# Substitutions in a minibinder against a bacterial nucleotidyltransferase domain

The target is a bacterial nucleotidyltransferase domain-containing protein.

Target sequence: MKTQALIKLCLNAFPELQAIYLFGSYDTENEWTNSDVDIALLLPYQLTNNLYLTKLHQQLEQLYQKPVDLINLRQVTTVFKKEIIMAERRVYCADQYKTDEFEMLTLSFYQKLNEERQEILQEFFLTKIAYE

Starting minibinder: SGEAERRLRRLQELIREFELGPSLRTGFRMYSLISLLEVAIEEGEVDSEEARRTIAKARAVIEQAAREIAANPEAFPPFRRGYGENQ

All structures and outcomes here come from computer predictions, not from measurements.

## Arg25Asn/Pro78Arg/Arg81Gln

Each mutant is compared with the parent, the best design so far, which begins as the starting minibinder. Binder Arg81, in a loop, forms a salt bridge with target Glu29. Arg25 in helix 2 and Pro78 in the loop have no consistent partners.

This variant is predicted to lose much of its affinity. No reliable bound structure emerges. Glutamine cannot preserve the charge pair, but any of the three substitutions could be responsible.

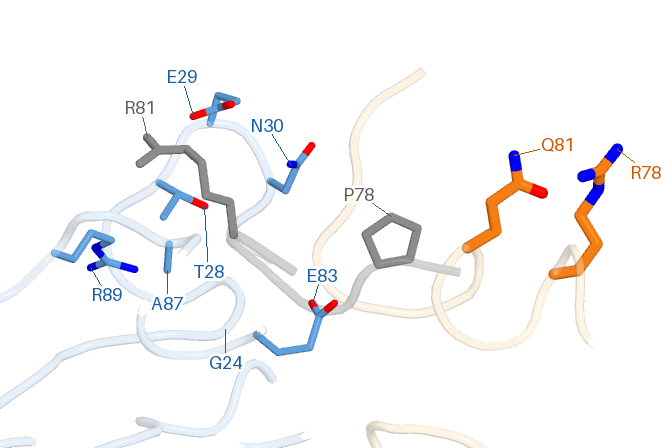
Arg81Gln and Pro78Arg laid onto the parent's pose near target Thr28, Glu29 and Arg89, with old side chains gray, new ones orange and target residues blue. Dashes in these pictures mark polar contacts in a single prediction; only those that persist from model to model count as bonds in the text.

## Arg25Phe/Glu63Asp/Arg80Tyr

Binder Glu63, in helix 3, grazes target Thr77, while Arg25 and the loop residue Arg80 make no lasting contacts.

With these substitutions, the complex is expected to form far less readily, and its arrangement is uncertain. The old contacts do little to explain this, although losing two positive charges could matter near the target's acidic residues.

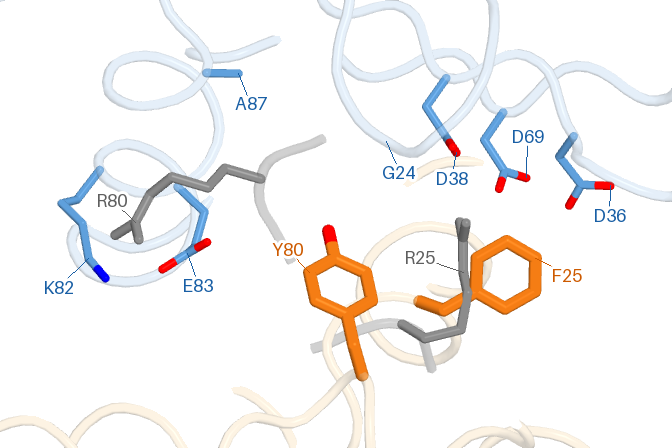
Arg80Tyr and Arg25Phe laid onto the parent's pose near target Asp36, Asp38 and Glu83.

## Val39Gly

Binder Val39, in helix 2, rests against target Asn50 and Leu53.

The predicted effect on binding is plainly favorable. Gly39 only brushes target Asn50, Leu51 and Thr54, but its neighbors gain contacts. Binder Leu36 now packs against target Thr54, and binder Glu42 hydrogen-bonds to both the backbone and side chain of target Asn50. Glycine usually destabilizes a helix, yet here removing the branched valine probably lets helix 2 settle more snugly. This mutant becomes the parent.

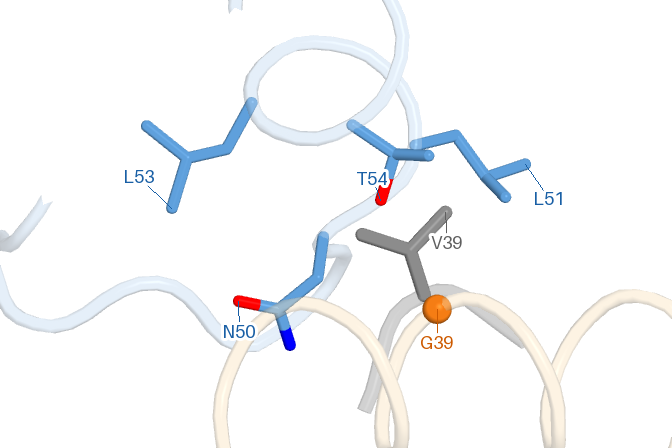
Val39Gly with target Asn50, Leu51, Leu53 and Thr54.

## Arg59Ile

Binder Arg59, in helix 3, makes only glancing contact with target Gln75.

The computed verdict is much worse binding, with no dependable placement on the target. So faint a contact does not explain the loss, which may instead involve the binder's charge or fold.

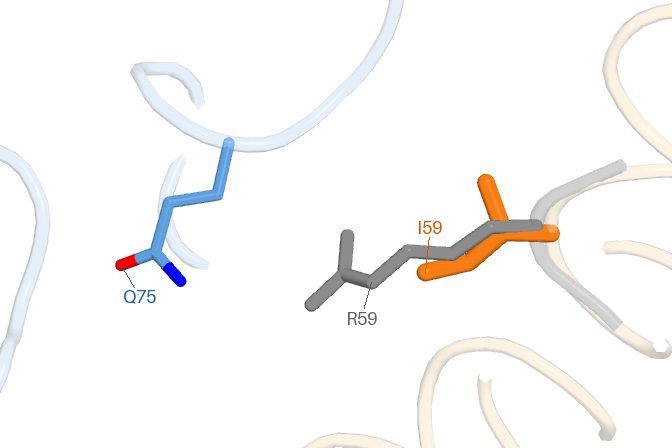
Arg59Ile laid onto the parent's pose beside target Gln75.

## Ala71Trp

Binder Ala71, in helix 3, lies against target Arg117.

Introducing tryptophan has essentially no effect on predicted binding. Trp71 packs against target Arg117 and Ile120 and hydrogen-bonds to the backbone of target Leu113, while its own backbone bonds to Arg117. The site evidently has room for a large ring, but extra contacts need not make a better design. The parent keeps alanine.

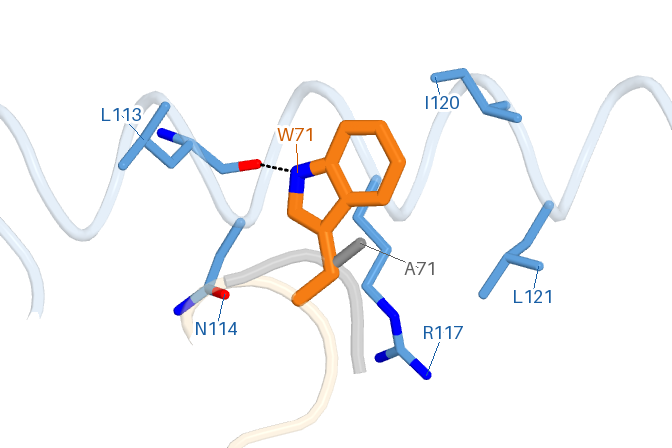
Ala71Trp with target Leu113, Arg117 and Ile120.

## Arg25Tyr/Leu36Tyr/Glu38Met

All three positions lie in helix 2. In the current parent, Arg25 forms a salt bridge with target Asp38, Leu36 packs against target Thr54 and His57, and Glu38 touches and hydrogen-bonds to target Asn50.

The variant is predicted to lose affinity sharply, and no credible complex is found. It removes a charge pair, enlarges a packing residue and gives up a polar contact all at once, so the causes cannot be separated.

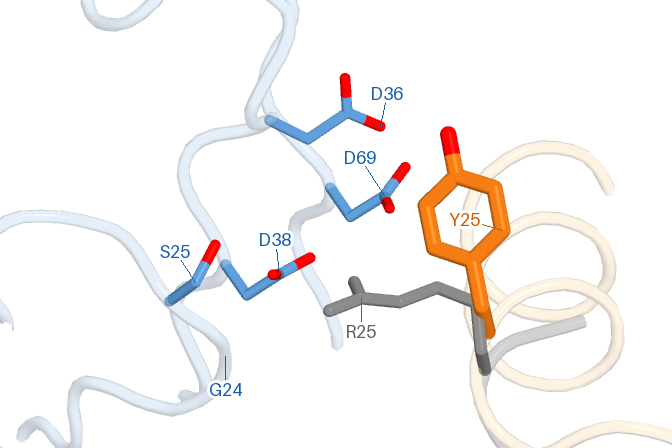
Arg25Tyr laid onto the parent's pose near target Asp36, Asp38 and Asp69.

## Ala71Asn/Pro77Ser/Phe79Tyr

Binder Ala71 meets target Arg117. In the loop, Pro77 has no regular partner, and Phe79 packs against target Phe23 and Gly24.

After these substitutions, the modelled complex forms less readily. Asn71 still contacts Arg117 and adds a backbone hydrogen bond, but neither Ser77 nor Tyr79 holds onto the target. Binder Phe28 also loses target Glu83, and binder Glu42 loses its packing and side-chain hydrogen bond with target Asn50. Tyrosine's hydroxyl may suit the Phe23 patch poorly, or replacing the rigid proline may loosen the loop.

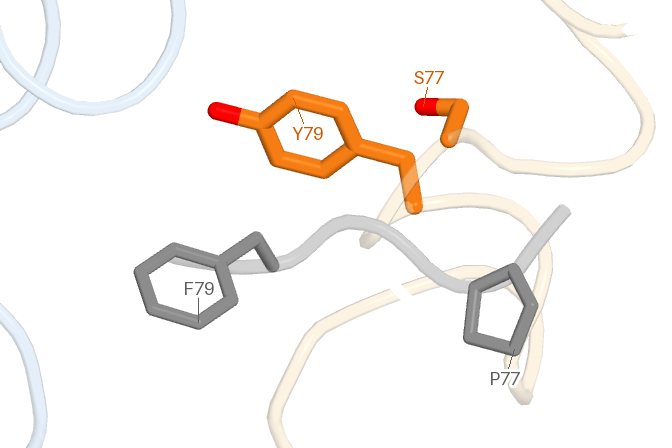
Phe79Tyr and Pro77Ser, with the old binder laid onto the new pose and no target residue close enough to draw.

## Tyr83Phe

Binder Tyr83 is a loop residue with no persistent target contact.

Removing its hydroxyl is predicted to be neutral for binding. Phe83 finds no lasting partner either, suggesting that the hydroxyl contributes little. The parent is unchanged.

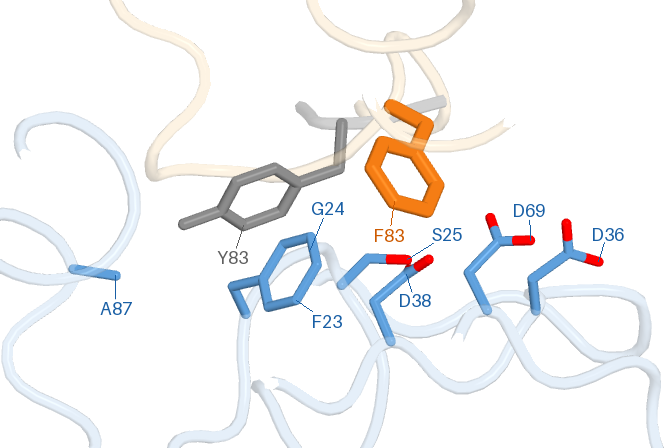
Tyr83Phe with target Phe23, Gly24, Ser25 and Asp38.

## Leu36Lys

Binder Leu36 sits against Thr54 and His57 on a target helix.

Here the modelled verdict is far worse binding, with no trustworthy pose. Leucine's compact hydrocarbon probably suits this surface, whereas lysine brings a charge that is costly to shield from water. The earlier mutant containing Leu36Tyr also fits a need for modest, nonpolar bulk, though it had other changes.

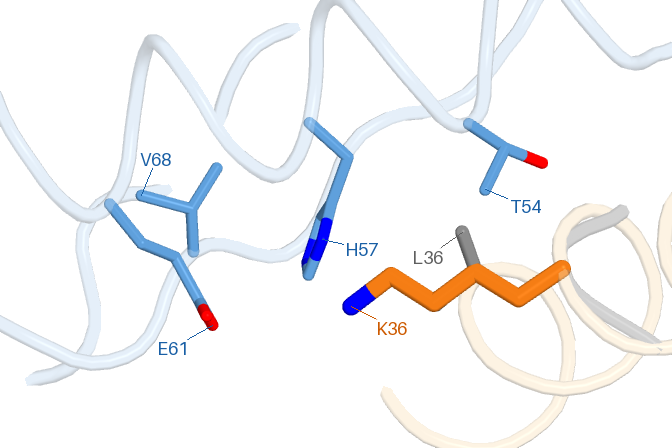
Leu36Lys laid onto the parent's pose near target Thr54, His57 and Val68.

## Arg25Asp/Arg29His/Arg80Thr

On helix 2, Arg25 and Arg29 form salt bridges with target Asp38 and Asp36, respectively. Binder Arg80 now leans on target Ala87.

Together, these substitutions severely impair predicted binding and leave the binder without a well-defined position. Asp25 would face a like charge, and histidine is shorter than arginine and mostly uncharged. Losing both salt bridges is a plausible cause, although a contribution from Thr80 cannot be excluded.

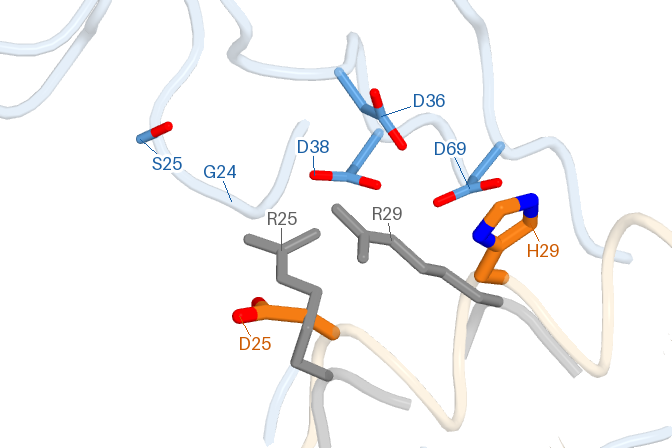
Arg25Asp and Arg29His laid onto the parent's pose near target Asp36, Asp38 and Asp69.

## Glu38Thr

Binder Glu38 both packs against and hydrogen-bonds to target Asn50.

The threonine variant is expected to lose a great deal of affinity. Thr38 keeps the packing but not the hydrogen bond, probably because it is too short. Elsewhere, binder Ala70 loses target Leu113, binder Arg81 approaches the like-charged target Arg89, and binder Gly82 gains a backbone hydrogen bond with target Gly24. Glutamate's reach and polar tip appear to matter, and threonine is also less comfortable in a helix.

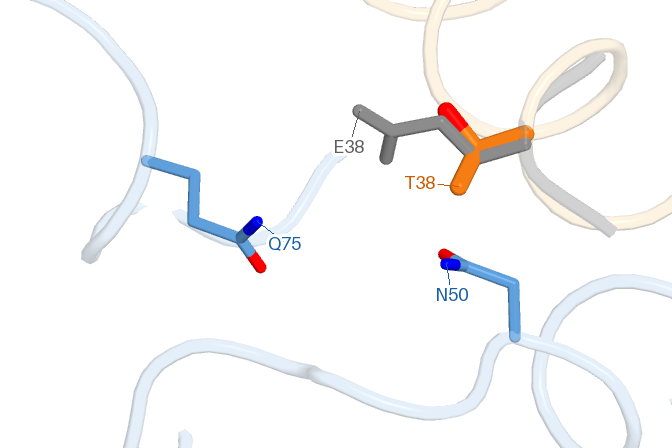
Glu38Thr with target Asn50 and Gln75.

## Arg29Leu/Ser32Gln/Glu63Met

Binder Arg29 pairs with target Asp36, and Glu63 skims target Thr77. Ser32, in helix 2, packs against Asp69 on a target strand and hydrogen-bonds to the backbone of its neighbor Leu70.

Upon these changes, the complex is predicted to form much less readily, and no convincing structure results. Leucine cannot make the salt bridge, and glutamine may be too long for serine's place against the strand. Neither idea is tested separately.

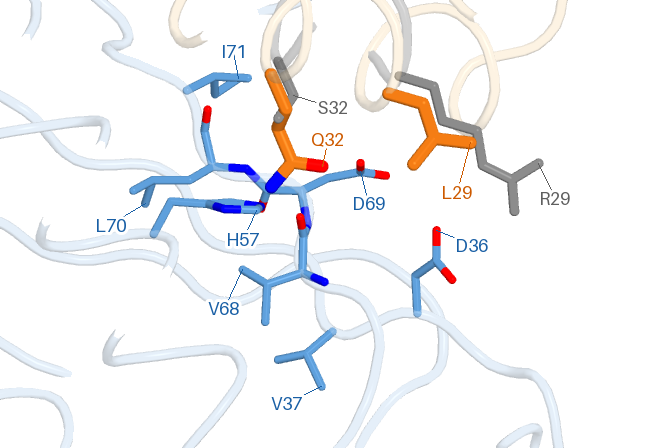
Ser32Gln and Arg29Leu laid onto the parent's pose near target Asp36, Asp69 and Leu70.

## Arg80Lys

Binder Arg80 packs against target Ala87 from the loop.

The computed effect on binding is neutral. Lys80 retains the positive charge but makes no consistent contact, so the touch on Ala87 seems dispensable. Arginine stays in the parent.

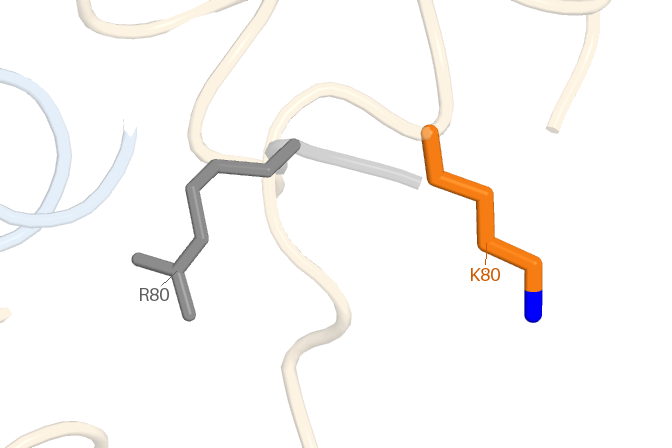
Arg80Lys, with the old binder laid onto the new pose and no target residue near enough to show.

## Ala60Glu/Arg67Lys/Ala71Asn

Along helix 3, Ala60 has no regular target contact, Arg67 brushes target Arg117, and Ala71 packs against that same arginine.

Predicted binding holds steady, and the parent is retained. Asn71 keeps the packing, while Glu60 and Lys67 have no stable partners. In the loop, the backbones of binder Arg80 and Arg81 gain hydrogen bonds to target Glu83 and Thr28, respectively, and Arg81 nears target Arg89. Asn71 is tolerated here, which points toward the loop substitutions as the cause of the loss in Ala71Asn/Pro77Ser/Phe79Tyr.

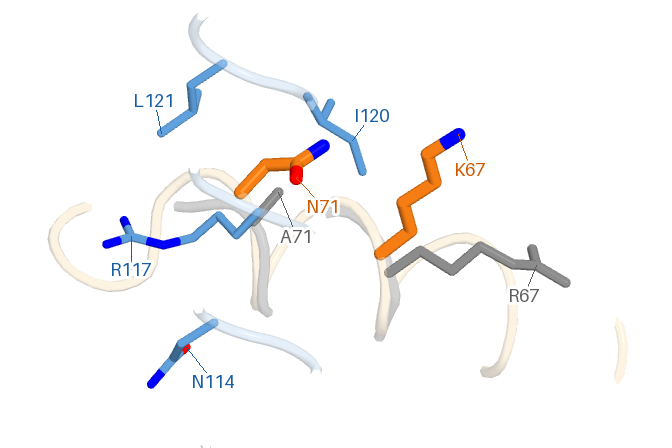
Ala71Asn and Arg67Lys with target Asn114, Arg117 and Ile120.

## Pro22Leu

Binder Pro22, in the loop before helix 2, has no sustained contact with the target.

Placing leucine here leaves modelled binding about the same. Leu22 also stays out of the interface, and binder Ala71 loses its packing against target Arg117 at no apparent cost. The substitution is not carried forward.

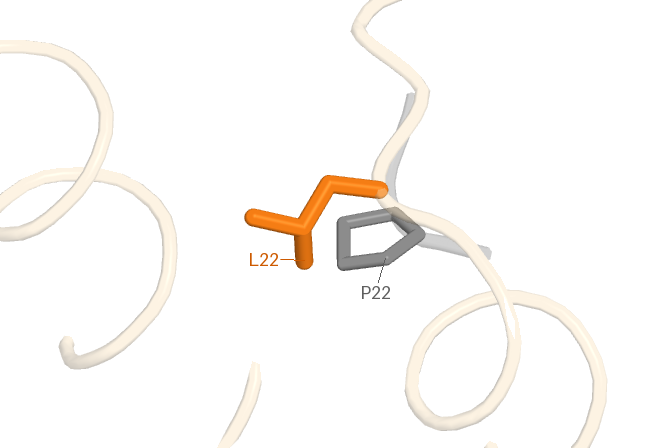
Pro22Leu, with no target residue close enough to draw.

## Ser35Tyr

Binder Ser35, in helix 2, lightly touches target Asn50, Leu53 and Thr54.

This variant is predicted to suffer a large loss of affinity. Tyr35 packs against target Leu53, Ile71, Asn72 and Gln75 and hydrogen-bonds to the backbones of the last two. However, binder Glu42 loses its packing and hydrogen bonds with target Asn50. The ring probably wedges this end of the helix away, reversing the benefit of Val39Gly one turn along.

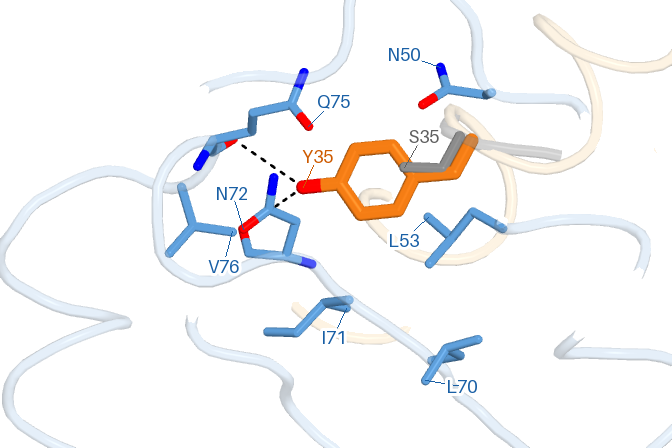
Ser35Tyr with target Asn50, Leu53, Ile71, Asn72 and Gln75.

## Leu24Phe/Glu45Lys/Phe79Leu

Binder Leu24, in helix 2, packs against target Phe80 and Glu83. Among the loop residues, Glu45 has no consistent partner, while Phe79 rests on target Phe23 and Gly24.

With this trio, the complex is predicted to form distinctly more readily. Phe24 keeps leucine's contacts and also reaches target Val79. Leu79 stays on target Phe23, and its backbone hydrogen-bonds to target Glu83. Lys45 makes no lasting contact, and binder Ala70 gains packing against target Arg117. A better fit across the hydrophobic surface is a likely explanation, though no single substitution can be credited. All three enter the new parent.

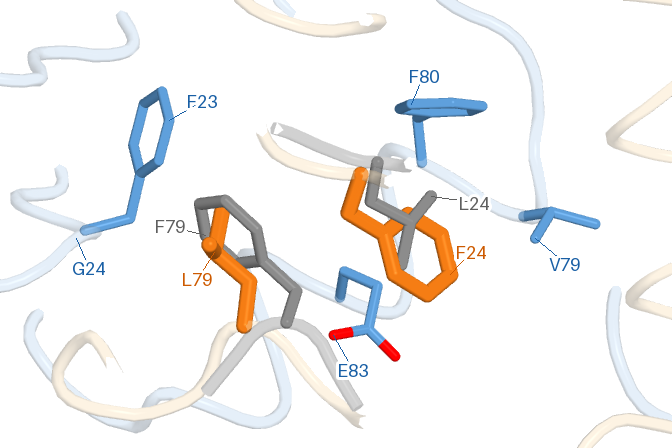
Phe79Leu and Leu24Phe with target Phe23, Val79, Phe80 and Glu83.

## Glu42Asp

Binder Glu42, in helix 2, packs against target Asn49 and Asn50 and hydrogen-bonds to Asn50's backbone and side chain.

Shortening it is predicted to be neutral for binding. Asp42 keeps the hydrogen bond to the backbone and packs against target Leu51 instead. That seems sufficient, but with no gain the parent keeps glutamate.

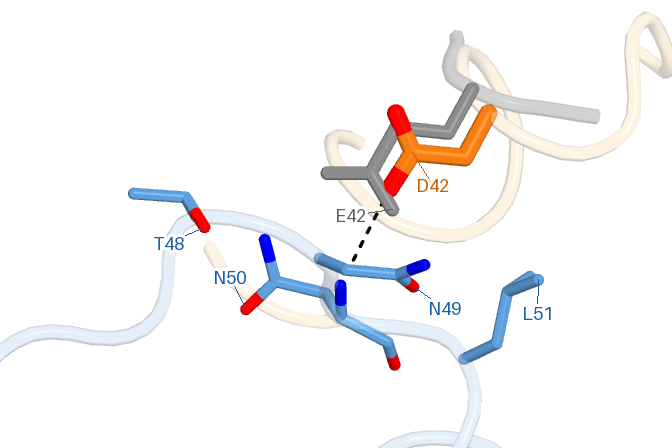
Glu42Asp with target Asn49, Asn50 and Leu51.

## Glu43Ala/Ala66Ile/Arg80Met

Binder Glu43, in helix 2, packs against target Leu51, and Ala66, in helix 3, against target Val79. Arg80 has no steady partner in this parent.

The verdict on predicted binding is much worse, and the binder shifts. Ala43 and Met80 merely graze target Leu51 and Glu83, respectively, while Ile66 stays on Val79. Binder Phe24 trades target Val79 for Phe23 and Ile84, and binder Phe28 leaves target Phe80 and Glu83 while gaining Asp38. The bulkier isoleucine may push these aromatic residues out of place, although its effect is not isolated.

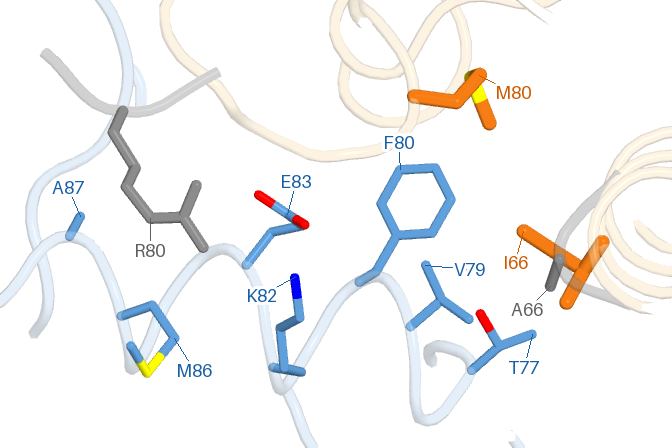
Ala66Ile and Arg80Met with target Val79, Phe80, Glu83 and Ala87.

## What the target wants from a binder

The best design carries Leu24Phe/Val39Gly/Glu45Lys/Phe79Leu. It has a confidently modelled interface and is predicted to bind far better than the starting minibinder.

Final sequence: SGEAERRLRRLQELIREFELGPSFRTGFRMYSLISLLEGAIEEGKVDSEEARRTIAKARAVIEQAAREIAANPEAFPPLRRGYGENQ

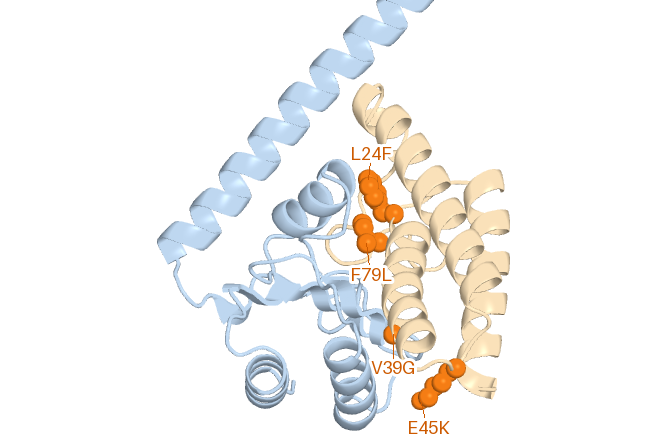
The final complex, with the target pale blue, the binder pale orange and side chains that differ from the start as orange spheres.

The predictions favor a hydrophobic center. Binder Phe24, Phe28, Tyr31 and Ile62 gather around target Phe80, Ala66 and Ile69 meet target Val79, and Phe28 and Leu79 cover target Phe23. Nearby, binder Leu36 supplies nonpolar packing against target Thr54 and His57. Some of these roles rest on the structure alone, since binder positions 28, 31, 62 and 69 are never varied.

Around that center, the models favor matched polar groups. Binder Arg25 and Arg29 pair with target Asp38 and Asp36, and every mutant replacing either fares badly, though always alongside other changes. Binder Ser32 and Tyr31 hydrogen-bond to the target backbone at Leu70 and Thr77. Target Asn50 is well served by glutamate at binder position 38 and either acidic residue at 42.

Small side chains are favored at binder positions 35 and 39, where helix 2 approaches the target closely. The predictions argue against a large ring at 35, lysine at 36, threonine at 38 and isoleucine at 59, and more tentatively against added bulk at 66. Binder positions 22, 71 and 83 accept the replacements tried, but offer no predicted gain.